# Side-chain changes in a nanobody against a Lachnospiraceae protein

The target is a large polyvalent protein associated domain-containing protein from Lachnospiraceae, and the sequence used may be one domain of it. The site spans a set of strands and their adjoining loops, and presents aromatic, polar and charged side chains.

Target sequence: MITTEELKKVEGNYFEVLQTGAFAVTLRSKNTGHYWHLIEREYPTFRHFVIYHKHNDSDEYHTQGTACNLTEAVSGIKSHDEFQMNGRKKVWKGKGRI

Starting nanobody: QVQLVESGGGLVQAGGSLRLSCAASGFTFSNYMMWWYRQAPGKEREWVAAIDLRDGRTWYADSVKGRFTISRDNAKNTVYLQMNSLKPEDTAVYYCNVEVVGRTGGTPDYWGQGTQVTVSA

Co-folded model of the target and the binder:
């Protein structure tokens, strides 16, 4: 279950929080404008986030990676954003995986 | 409409093998993760294995690690569970599962009907 303390770590100036739930949060990065959907799958021995990503609102989500907790997921998104913003490249060069 | 259909279950002696299949339709198969779960009589449903259909990474419950292998055939929209070195404790109904992420972030959960696996001593 996503706690209030965990949600405070994604709130602020970096993300637009589009939707929150007990087991999911939908974010838009203010840096890239990309959309991220983070789903917690708790079964029965570990916490596990699946990270879904899309560039535009009209796109379908696809898996981007996983994380042990919401803090790690957020750090992965920020790393991915830095890769995107540092490149003058028109094409993403690899699997900038989280 | 999302549809998941499991097959390949049956009766097998301990030490034997079975291969389960989960045929999927109604969603963009390669965008998601898929899971196998099982439920033994009188027990809670438990997670068995997962696969990321986009990149092929896999995860396993400790109880099946080294004996079971999850795999995919994206051309056939099918996920497999190869079950080797079967034990009576593996007796259960096996289900496949997907969470399909909607354009607005909704995540409806879909399950197959299940396939029975029975491992005799």
């Amino acid at each position: 279950m996503i706690t209030t303390e965990e949600l405070k770590k994604v709130e602020g100036n970096y993300f637009e929080v589009l939707q929150t739930g007990a087991f999911a949060v939908t974010l838009r990065s203010k840096n890239t404008g990309h959309y991220w959907h983070l789903i917690e799958r708790e079964y029965p021995t570990f916490r596990h986030f699946v990270i879904y990503h899309k560039h535009n609102d009209s796109d379908e989500y696809h898996t981007q990676g996983t994380a042990c907790n919401l803090t790690e997921a957020v750090s992965g998104i920020k790393s991915h954003d830095e890769f995107q913003m540092n490149g003058r490249k028109k094409v993403w060069k690899g699997k900038g995986r989280i | 409409q999302v549809q998941l259909v499991e097959s390949g279950g049956g009766l097998v002696q301990a030490g034997g093998s079975l291969r389960l299949s989960c045929a999927a339709s109604g969603f963009t198969f390669s965008n998601y993760m898929m899971w196998w779960y099982r439920q033994a009589p009188g027990k809670e449903r438990e997670w068995v294995a997962a696969i990321d259909l986009r990149d092929g990474r896999t995860w396993y419950a400790d109880s099946v690690k080294g004996r079971f292998t999850i795999s995919r055939d994206n051309a056939k929209n099918t996920v497999y569970l190869q079950m080797n070195s079967l034990k009576p404790e593996d007796t259960a109904v096996y289900y496949c599962n997907v969470e399909v992420v909607g354009r607005t972030g909704g995540t409806p959960d879909y399950w197959g009907q299940g396939t029975q696996v029975t491992v005799s001593a």

The binder has 121 residues, numbered sequentially rather than by an antibody scheme. All structures and effects described here are model predictions, and none has been tested by experiment. Each mutant is made from, and compared with, the best design so far.

## Arginine 54 to histidine, arginine 57 to leucine, arginine 103 to glycine

In the binder's CDR2, Arg54 hydrogen-bonds to target His62 and the Thr63 backbone, while Arg57 grazes target Gly65 and Thr66. In CDR3, the Arg103 backbone bonds to target Lys54.

Replacing all three is expected to reduce affinity greatly. No reliable binding arrangement emerges, and the changes cannot be judged separately.

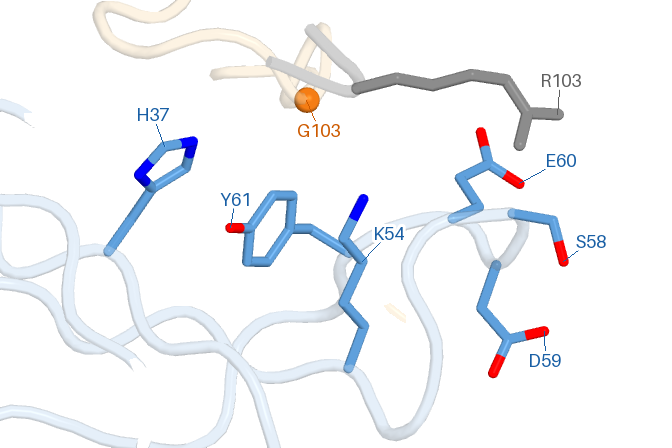
Arginine 103 to glycine near target Lys54, Ser58 and Glu60, with the old side chain in gray, the new in orange and target residues in blue. Throughout, dashed lines are the polar contacts of just the one model drawn; some don't hold up in repeat predictions, and the text doesn't count them.

## Asparagine 31 to aspartate

Binder Asn31, in CDR1, hydrogen-bonds to target Glu60 and the backbones of Tyr61 and Thr63, and lies against His62.

This change alone is expected to reduce affinity sharply, and the complex becomes uncertain. Aspartate has nearly the same shape, but its side chain cannot donate hydrogen bonds and probably repels target Glu60.

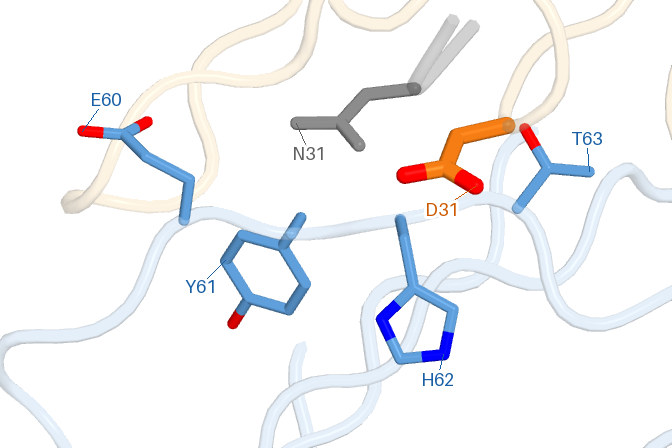
Asparagine 31 to aspartate beside target Glu60, Tyr61, His62 and Thr63.

## Tyrosine 32 to glutamine, arginine 54 to glycine, arginine 103 to valine

Binder Tyr32, in CDR1, rests against target Tyr52. The two arginines contact target His62 and Thr63 (Arg54) and Lys54 (Arg103).

The mutant is expected to reduce affinity greatly and has no dependable placement. Lost aromatic packing and lost CDR2 bonds could both contribute.

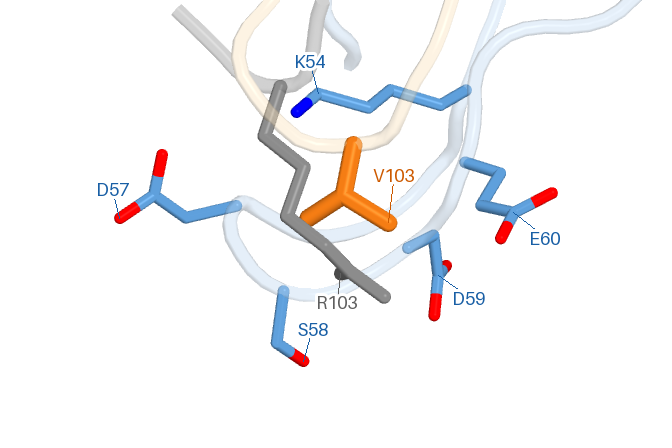
Arginine 103 to valine near target Lys54, Asp57 and Glu60.

## Arginine 54 to serine

Besides its hydrogen bonds to target His62 and Thr63, binder Arg54 lays its long side chain against His62.

Serine is expected to reduce affinity severely, with no convincing complex. It is probably too short to replace these contacts. Losing Arg54 could therefore be enough to explain both earlier triple mutants.

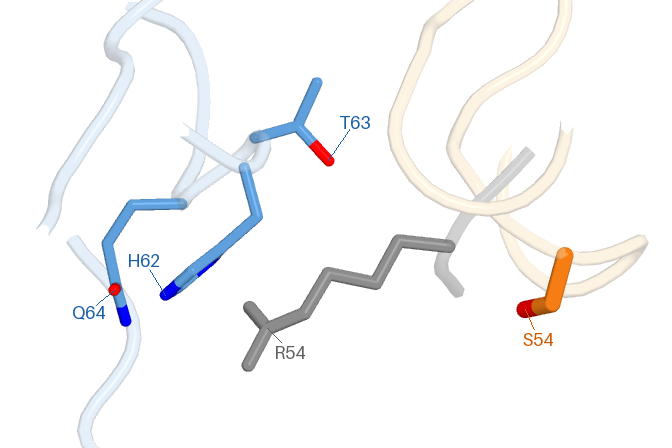
Arginine 54 to serine near target His62, Thr63 and Gln64, with the mutant overlaid on the earlier design's pose.

## Glycine 106 to threonine

Binder Gly106, in CDR3, has no lasting contact with the target.

Threonine is expected to enhance affinity and is carried forward. It makes no lasting contact either. Elsewhere, binder Trp35 gains a hydrogen bond to target Tyr43 and binder Trp59 meets target His48, while binder Glu99 loses its packing against target Arg41. A branched residue may restrict the loop to a useful shape.

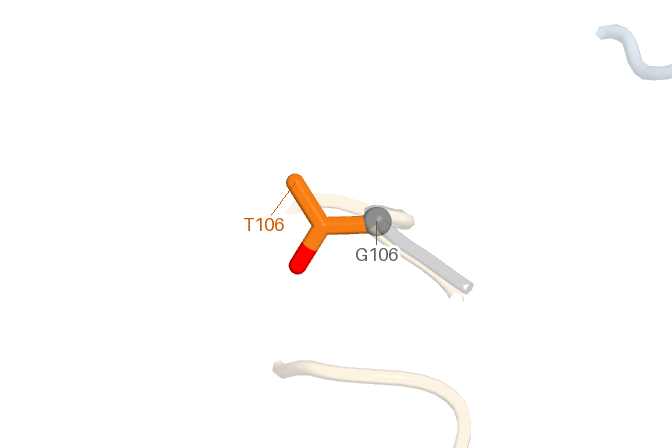
Glycine 106 to threonine, with no target residue near enough to draw.

## Threonine 107 to valine

Binder Thr107, in CDR3, sits against target His37 and Ile39.

Valine is expected to reduce affinity, so threonine stays. The same packing remains, and the contacts do not explain the loss. A hydroxyl may suit the polar histidine better than a methyl group does.

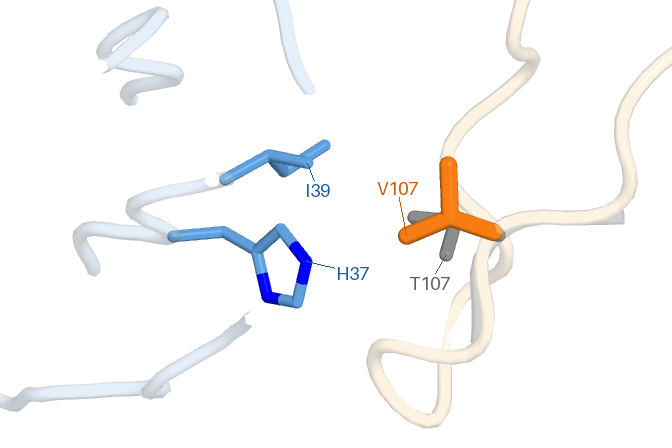
Threonine 107 to valine beside target His37 and Ile39.

## Arginine 54 to glutamine, arginine 103 to glutamine, glycine 105 to asparagine

Binder Arg54 contacts target His62 and Thr63. Binder Arg103 now forms a salt bridge with target Asp57 and touches Ser58, alongside its backbone bond to Lys54. The binder's Gly105 backbone bonds to target His37.

Together the changes are expected to reduce affinity greatly. The binder cannot be placed reliably, which fits a need for Arg54, although the CDR3 changes may also matter.

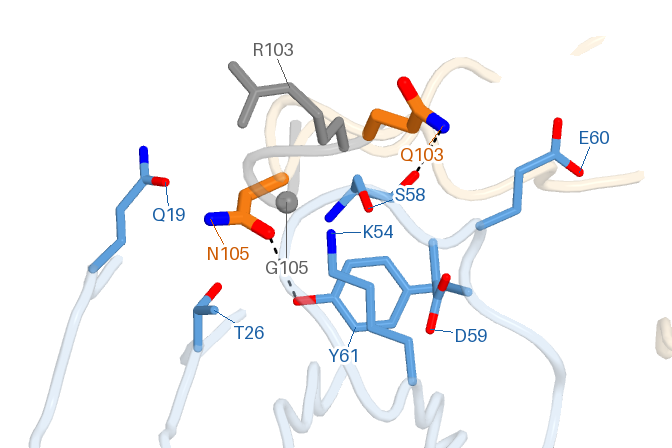
Arginine 103 to glutamine and glycine 105 to asparagine, with target Gln19, Thr26, Lys54 and Glu60.

## Valine 101 to serine, glycine 102 to proline, glycine 105 to arginine

In the binder's CDR3, Val101 nestles among target His37, Tyr52 and Tyr61. Gly102 brushes target Tyr61, and Gly105 bonds to target His37 through its backbone.

This mutant is expected to reduce affinity by a wide margin, and it docks differently. Binder Ser101 only skims the surface, Pro102 meets target Val50 and Tyr52, and Arg105 reaches target Phe23 and Arg41 and forms a salt bridge with Glu42. These new contacts apparently fail to compensate for the original fit.

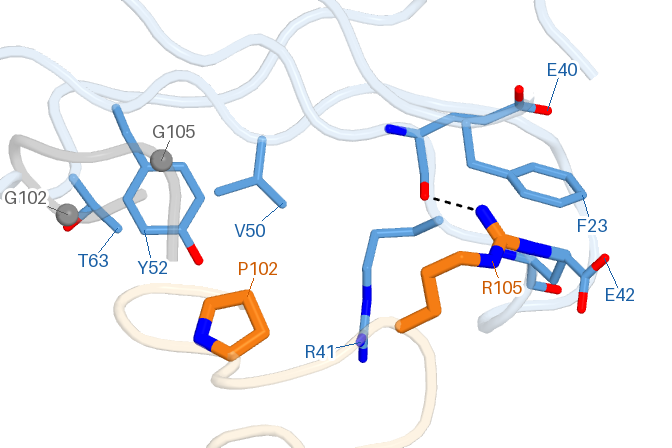
Glycine 105 to arginine and glycine 102 to proline near target Phe23, Arg41, Glu42 and Tyr52, with the old binder overlaid on the new pose.

## Tyrosine 32 to glycine, aspartate 52 to asparagine, glutamate 99 to aspartate

Binder Tyr32 contacts target Tyr52, Asp52 in CDR2 hydrogen-bonds to target Thr63, and Glu99 in CDR3 forms a salt bridge with target Arg41.

The combination is expected to reduce affinity sharply and yields no credible complex. Removing the ring at position 32 is the most drastic change, but its share is unknown.

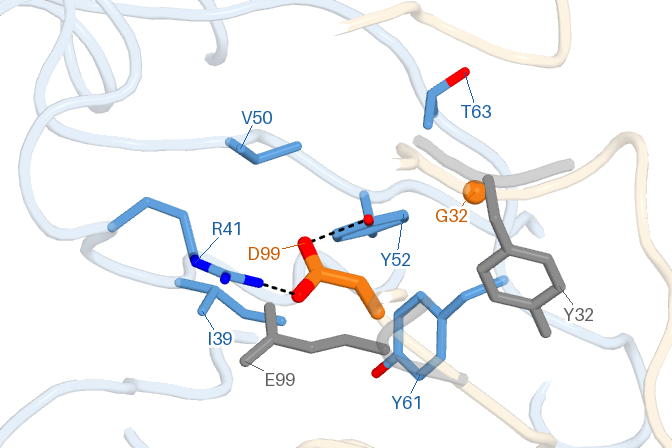
Glutamate 99 to aspartate and tyrosine 32 to glycine, with target Ile39, Arg41, Tyr52 and Thr63.

## Threonine 104 to serine

Binder Thr104, in CDR3, lightly touches target Gln19 and Thr26.

Serine is expected to leave affinity about unchanged and is not adopted. It still grazes target Gln19, so the missing methyl group seems to matter little here.

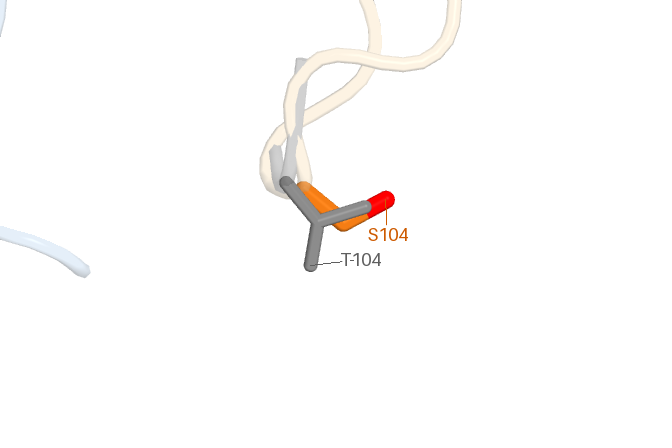
Threonine 104 to serine, with no target residue within drawing range.

## Tyrosine 32 to histidine

The ring of binder Tyr32 lies against target Tyr52.

Histidine is expected to enhance affinity, and the mutant becomes the best design so far. His32 itself only brushes target Thr63. Binder Gly102 gains a backbone bond with target Tyr61, and binder Trp35 and Tyr37 settle against target Val50 and Tyr43, respectively. The recent Trp35 bond and Trp59 contact disappear, as does binder Val101's contact with target His37. The benefit may come from this resettling.

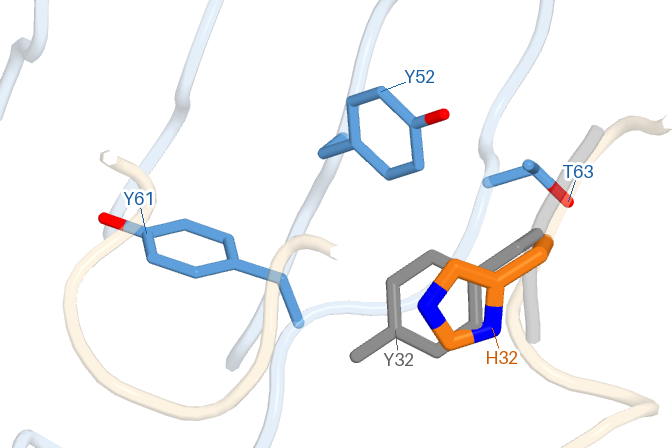
Tyrosine 32 to histidine near target Tyr52, Tyr61 and Thr63.

## Asparagine 31 to leucine, arginine 54 to leucine

Binder Asn31 and Arg54 both touch target His62 and hydrogen-bond to the neighboring target backbone.

The two leucines are expected to reduce affinity greatly, leaving the binder's position unresolved. They offer bulk but no side-chain hydrogen bonds, which this polar stretch appears to need.

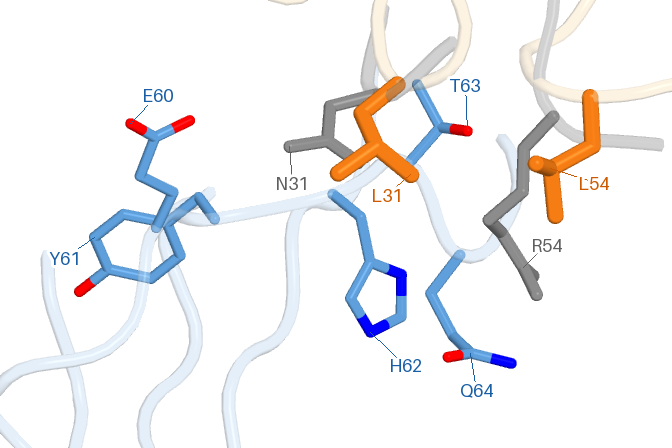
Asparagine 31 and arginine 54 to leucine along target Glu60 to Gln64, with the mutant overlaid on the earlier design's pose.

## Glutamate 99 to aspartate, threonine 107 to serine, aspartate 109 to glutamate

Binder Glu99 and Asp109, both in CDR3, form salt bridges with target Arg41. Binder Thr107 has no persistent contact in this design.

The set is expected to enhance affinity, and all three changes are kept. Both new acids pair with target Arg41, and Asp99 also touches target Ile39. Ser107 hydrogen-bonds to target His37 and lies against it and Ile39. Binder Val101 regains target His37, and the Gly105 backbone bonds to target Thr26. CDR3 seems to fit more closely, though no single change can be credited.

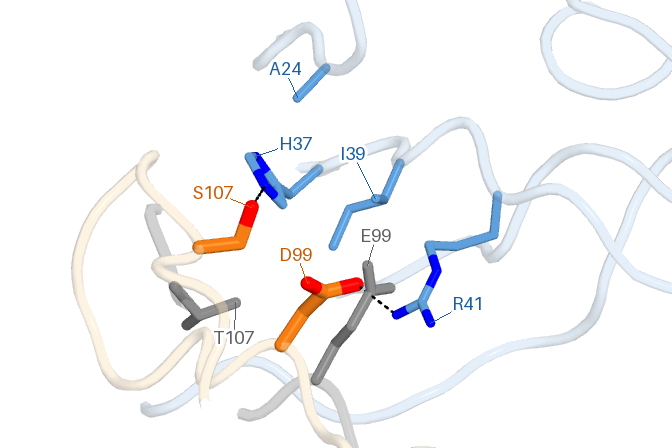
Glutamate 99 to aspartate and threonine 107 to serine, with target Ala24, His37, Ile39 and Arg41.

## Arginine 103 to phenylalanine

Binder Arg103 here forms a salt bridge with target Glu60 and bonds to the Ser58 backbone, while its own backbone bonds to Lys54.

Phenylalanine is expected to have little effect on affinity, and arginine stays. The backbone bond survives and the ring covers target Ser58, Asp59 and Glu60, although binder Asn31 loses its bond to Glu60. Packing may offset the lost polar contacts, suggesting that this charge is dispensable.

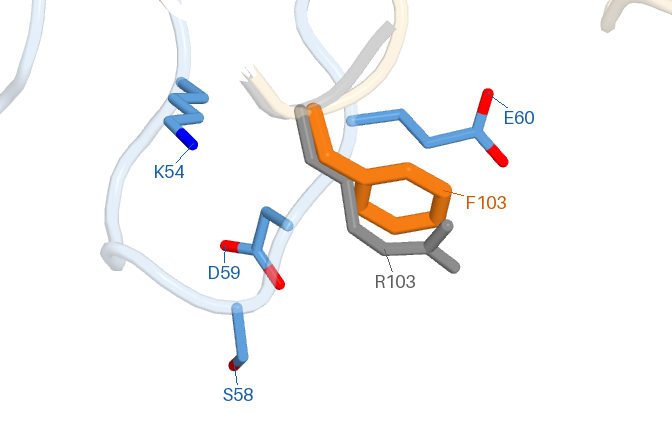
Arginine 103 to phenylalanine beside target Lys54, Ser58, Asp59 and Glu60.

## Histidine 32 to tyrosine, threonine 104 to serine

Binder His32 makes only glancing contact with target Tyr52 and Thr63, as does binder Thr104 with target Tyr61.

The pair is expected to enhance affinity and is carried forward. Tyr32 again rests on target Tyr52, and Ser104 grazes target Gln19. Binder Met33 gains contact with target Pro44, and binder Trp35 bonds to the target Tyr43 backbone. The binder's Gly102 bond to target Tyr61 is lost, along with packing of Trp59 on target Thr66 and Arg103 on target Glu60.

Earlier, histidine was favored and serine was neutral. The altered CDR3 may have shifted these preferences, but the two changes are not separated here.

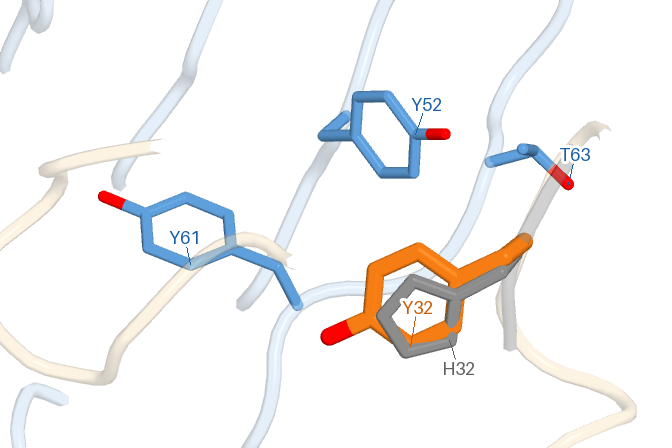
Histidine 32 to tyrosine near target Tyr52, Tyr61 and Thr63.

## Serine 107 to tyrosine

Binder Ser107 hydrogen-bonds to target His37 and sits close to Ile39.

Tyrosine is expected to reduce affinity greatly. It touches target Ala24 and Ile39 but loses His37, and the binder's Met33, Trp35 and Trp59 lose contacts with target Tyr43 or Pro44. The large ring probably shifts the binder. Together with the valine result, this points to a small polar residue.

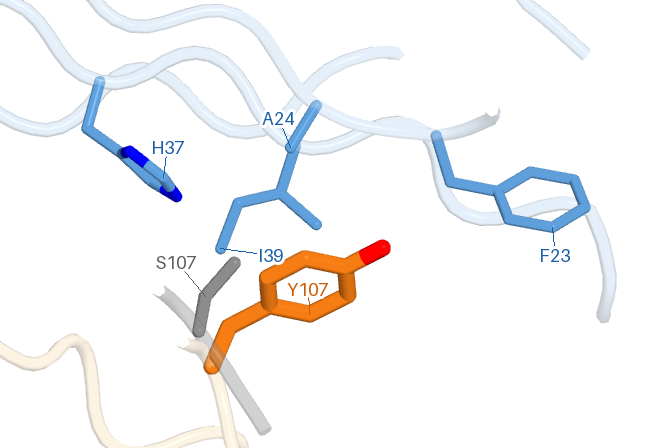
Serine 107 to tyrosine among target Phe23, Ala24, His37 and Ile39.

## Tryptophan 59 to leucine

Binder Trp59, in CDR2, covers target Pro44 and Arg47.

Leucine is expected to reduce affinity and is not kept. It touches target Tyr43 instead, while binder Met33 moves from target Pro44 to Thr66 and binder Trp35 loses its bond to the target Tyr43 backbone. A broad ring probably supports this target loop better.

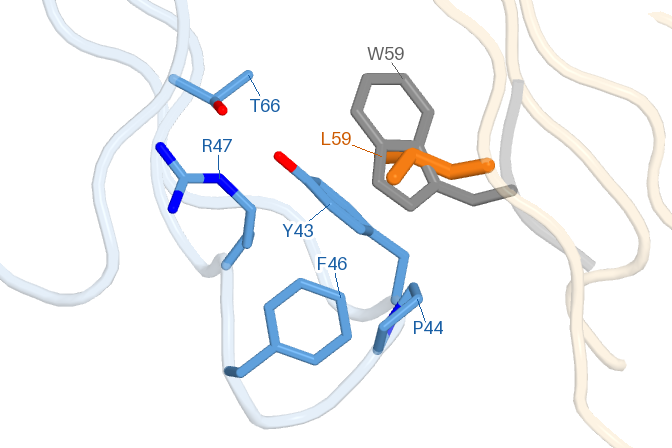
Tryptophan 59 to leucine near target Tyr43, Pro44 and Arg47.

## Glutamate 109 to aspartate

Binder Glu109 forms a salt bridge with target Arg41.

Shortening it is expected to reduce affinity, so glutamate stays. Asp109 makes no lasting contact, and binder Met33 and Trp47 lose target Pro44. Aspartate did reach Arg41 in an earlier design with Glu99, so the length needed probably depends on the surrounding loop.

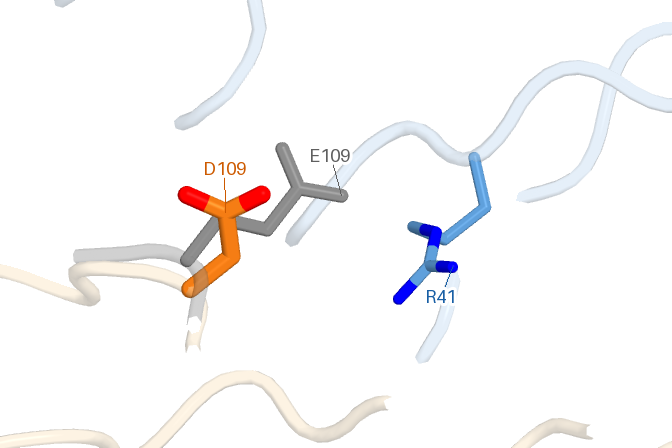
Glutamate 109 to aspartate near target Arg41.

## The resulting design

The best design overall differs from the start only in CDR3, where it carries Asp99, Ser104, Thr106, Ser107 and Glu109. It is expected to enhance affinity greatly relative to the start, and its interface is modelled with confidence.

Final sequence: QVQLVESGGGLVQAGGSLRLSCAASGFTFSNYMMWWYRQAPGKEREWVAAIDLRDGRTWYADSVKGRFTISRDNAKNTVYLQMNSLKPEDTAVYYCNVDVVGRSGTSPEYWGQGTQVTVSA

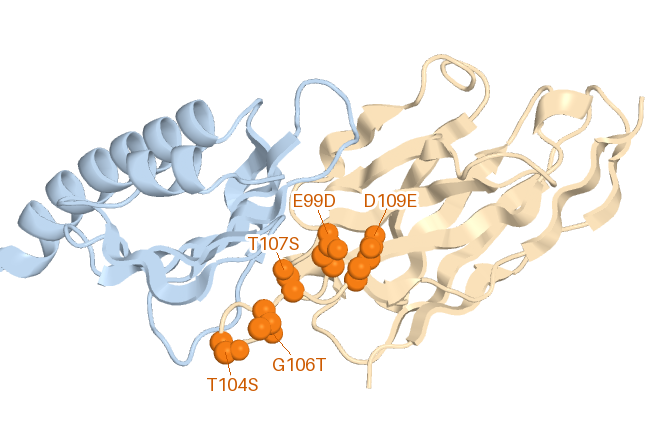
The whole final complex, with the target in pale blue, the binder in pale orange and side chains that differ from the start as orange spheres.

## What the target wants from a binder

Along target Glu60 to Thr63, the predictions favor hydrogen-bond donors: binder Asn31 and the long Arg54, with Asp52 also bonding to Thr63. Target Arg41 is best met by binder Asp99 and Glu109, supported by hydrogen bonds from Tyr37 and Asn97. Target His37 and Ile39 suit a small hydroxyl residue, binder Ser107.

The favored design also keeps binder Val101 among the target's aromatic rings, and Met33, Trp35, Trp47 and Trp59 around target Tyr43, Pro44 and Val50. Of these, only Trp59 is tested alone. Threonine is favored over glycine at binder position 106 despite making no steady contact. Position 32 takes tyrosine or histidine depending on context, while 103 tolerates phenylalanine and 104 either serine or threonine.

In the binder, the predictions argue against an acid at position 31, replacing Arg54, a nonpolar or bulky residue at 107, leucine at 59, and shortening Glu109 when Asp99 is present.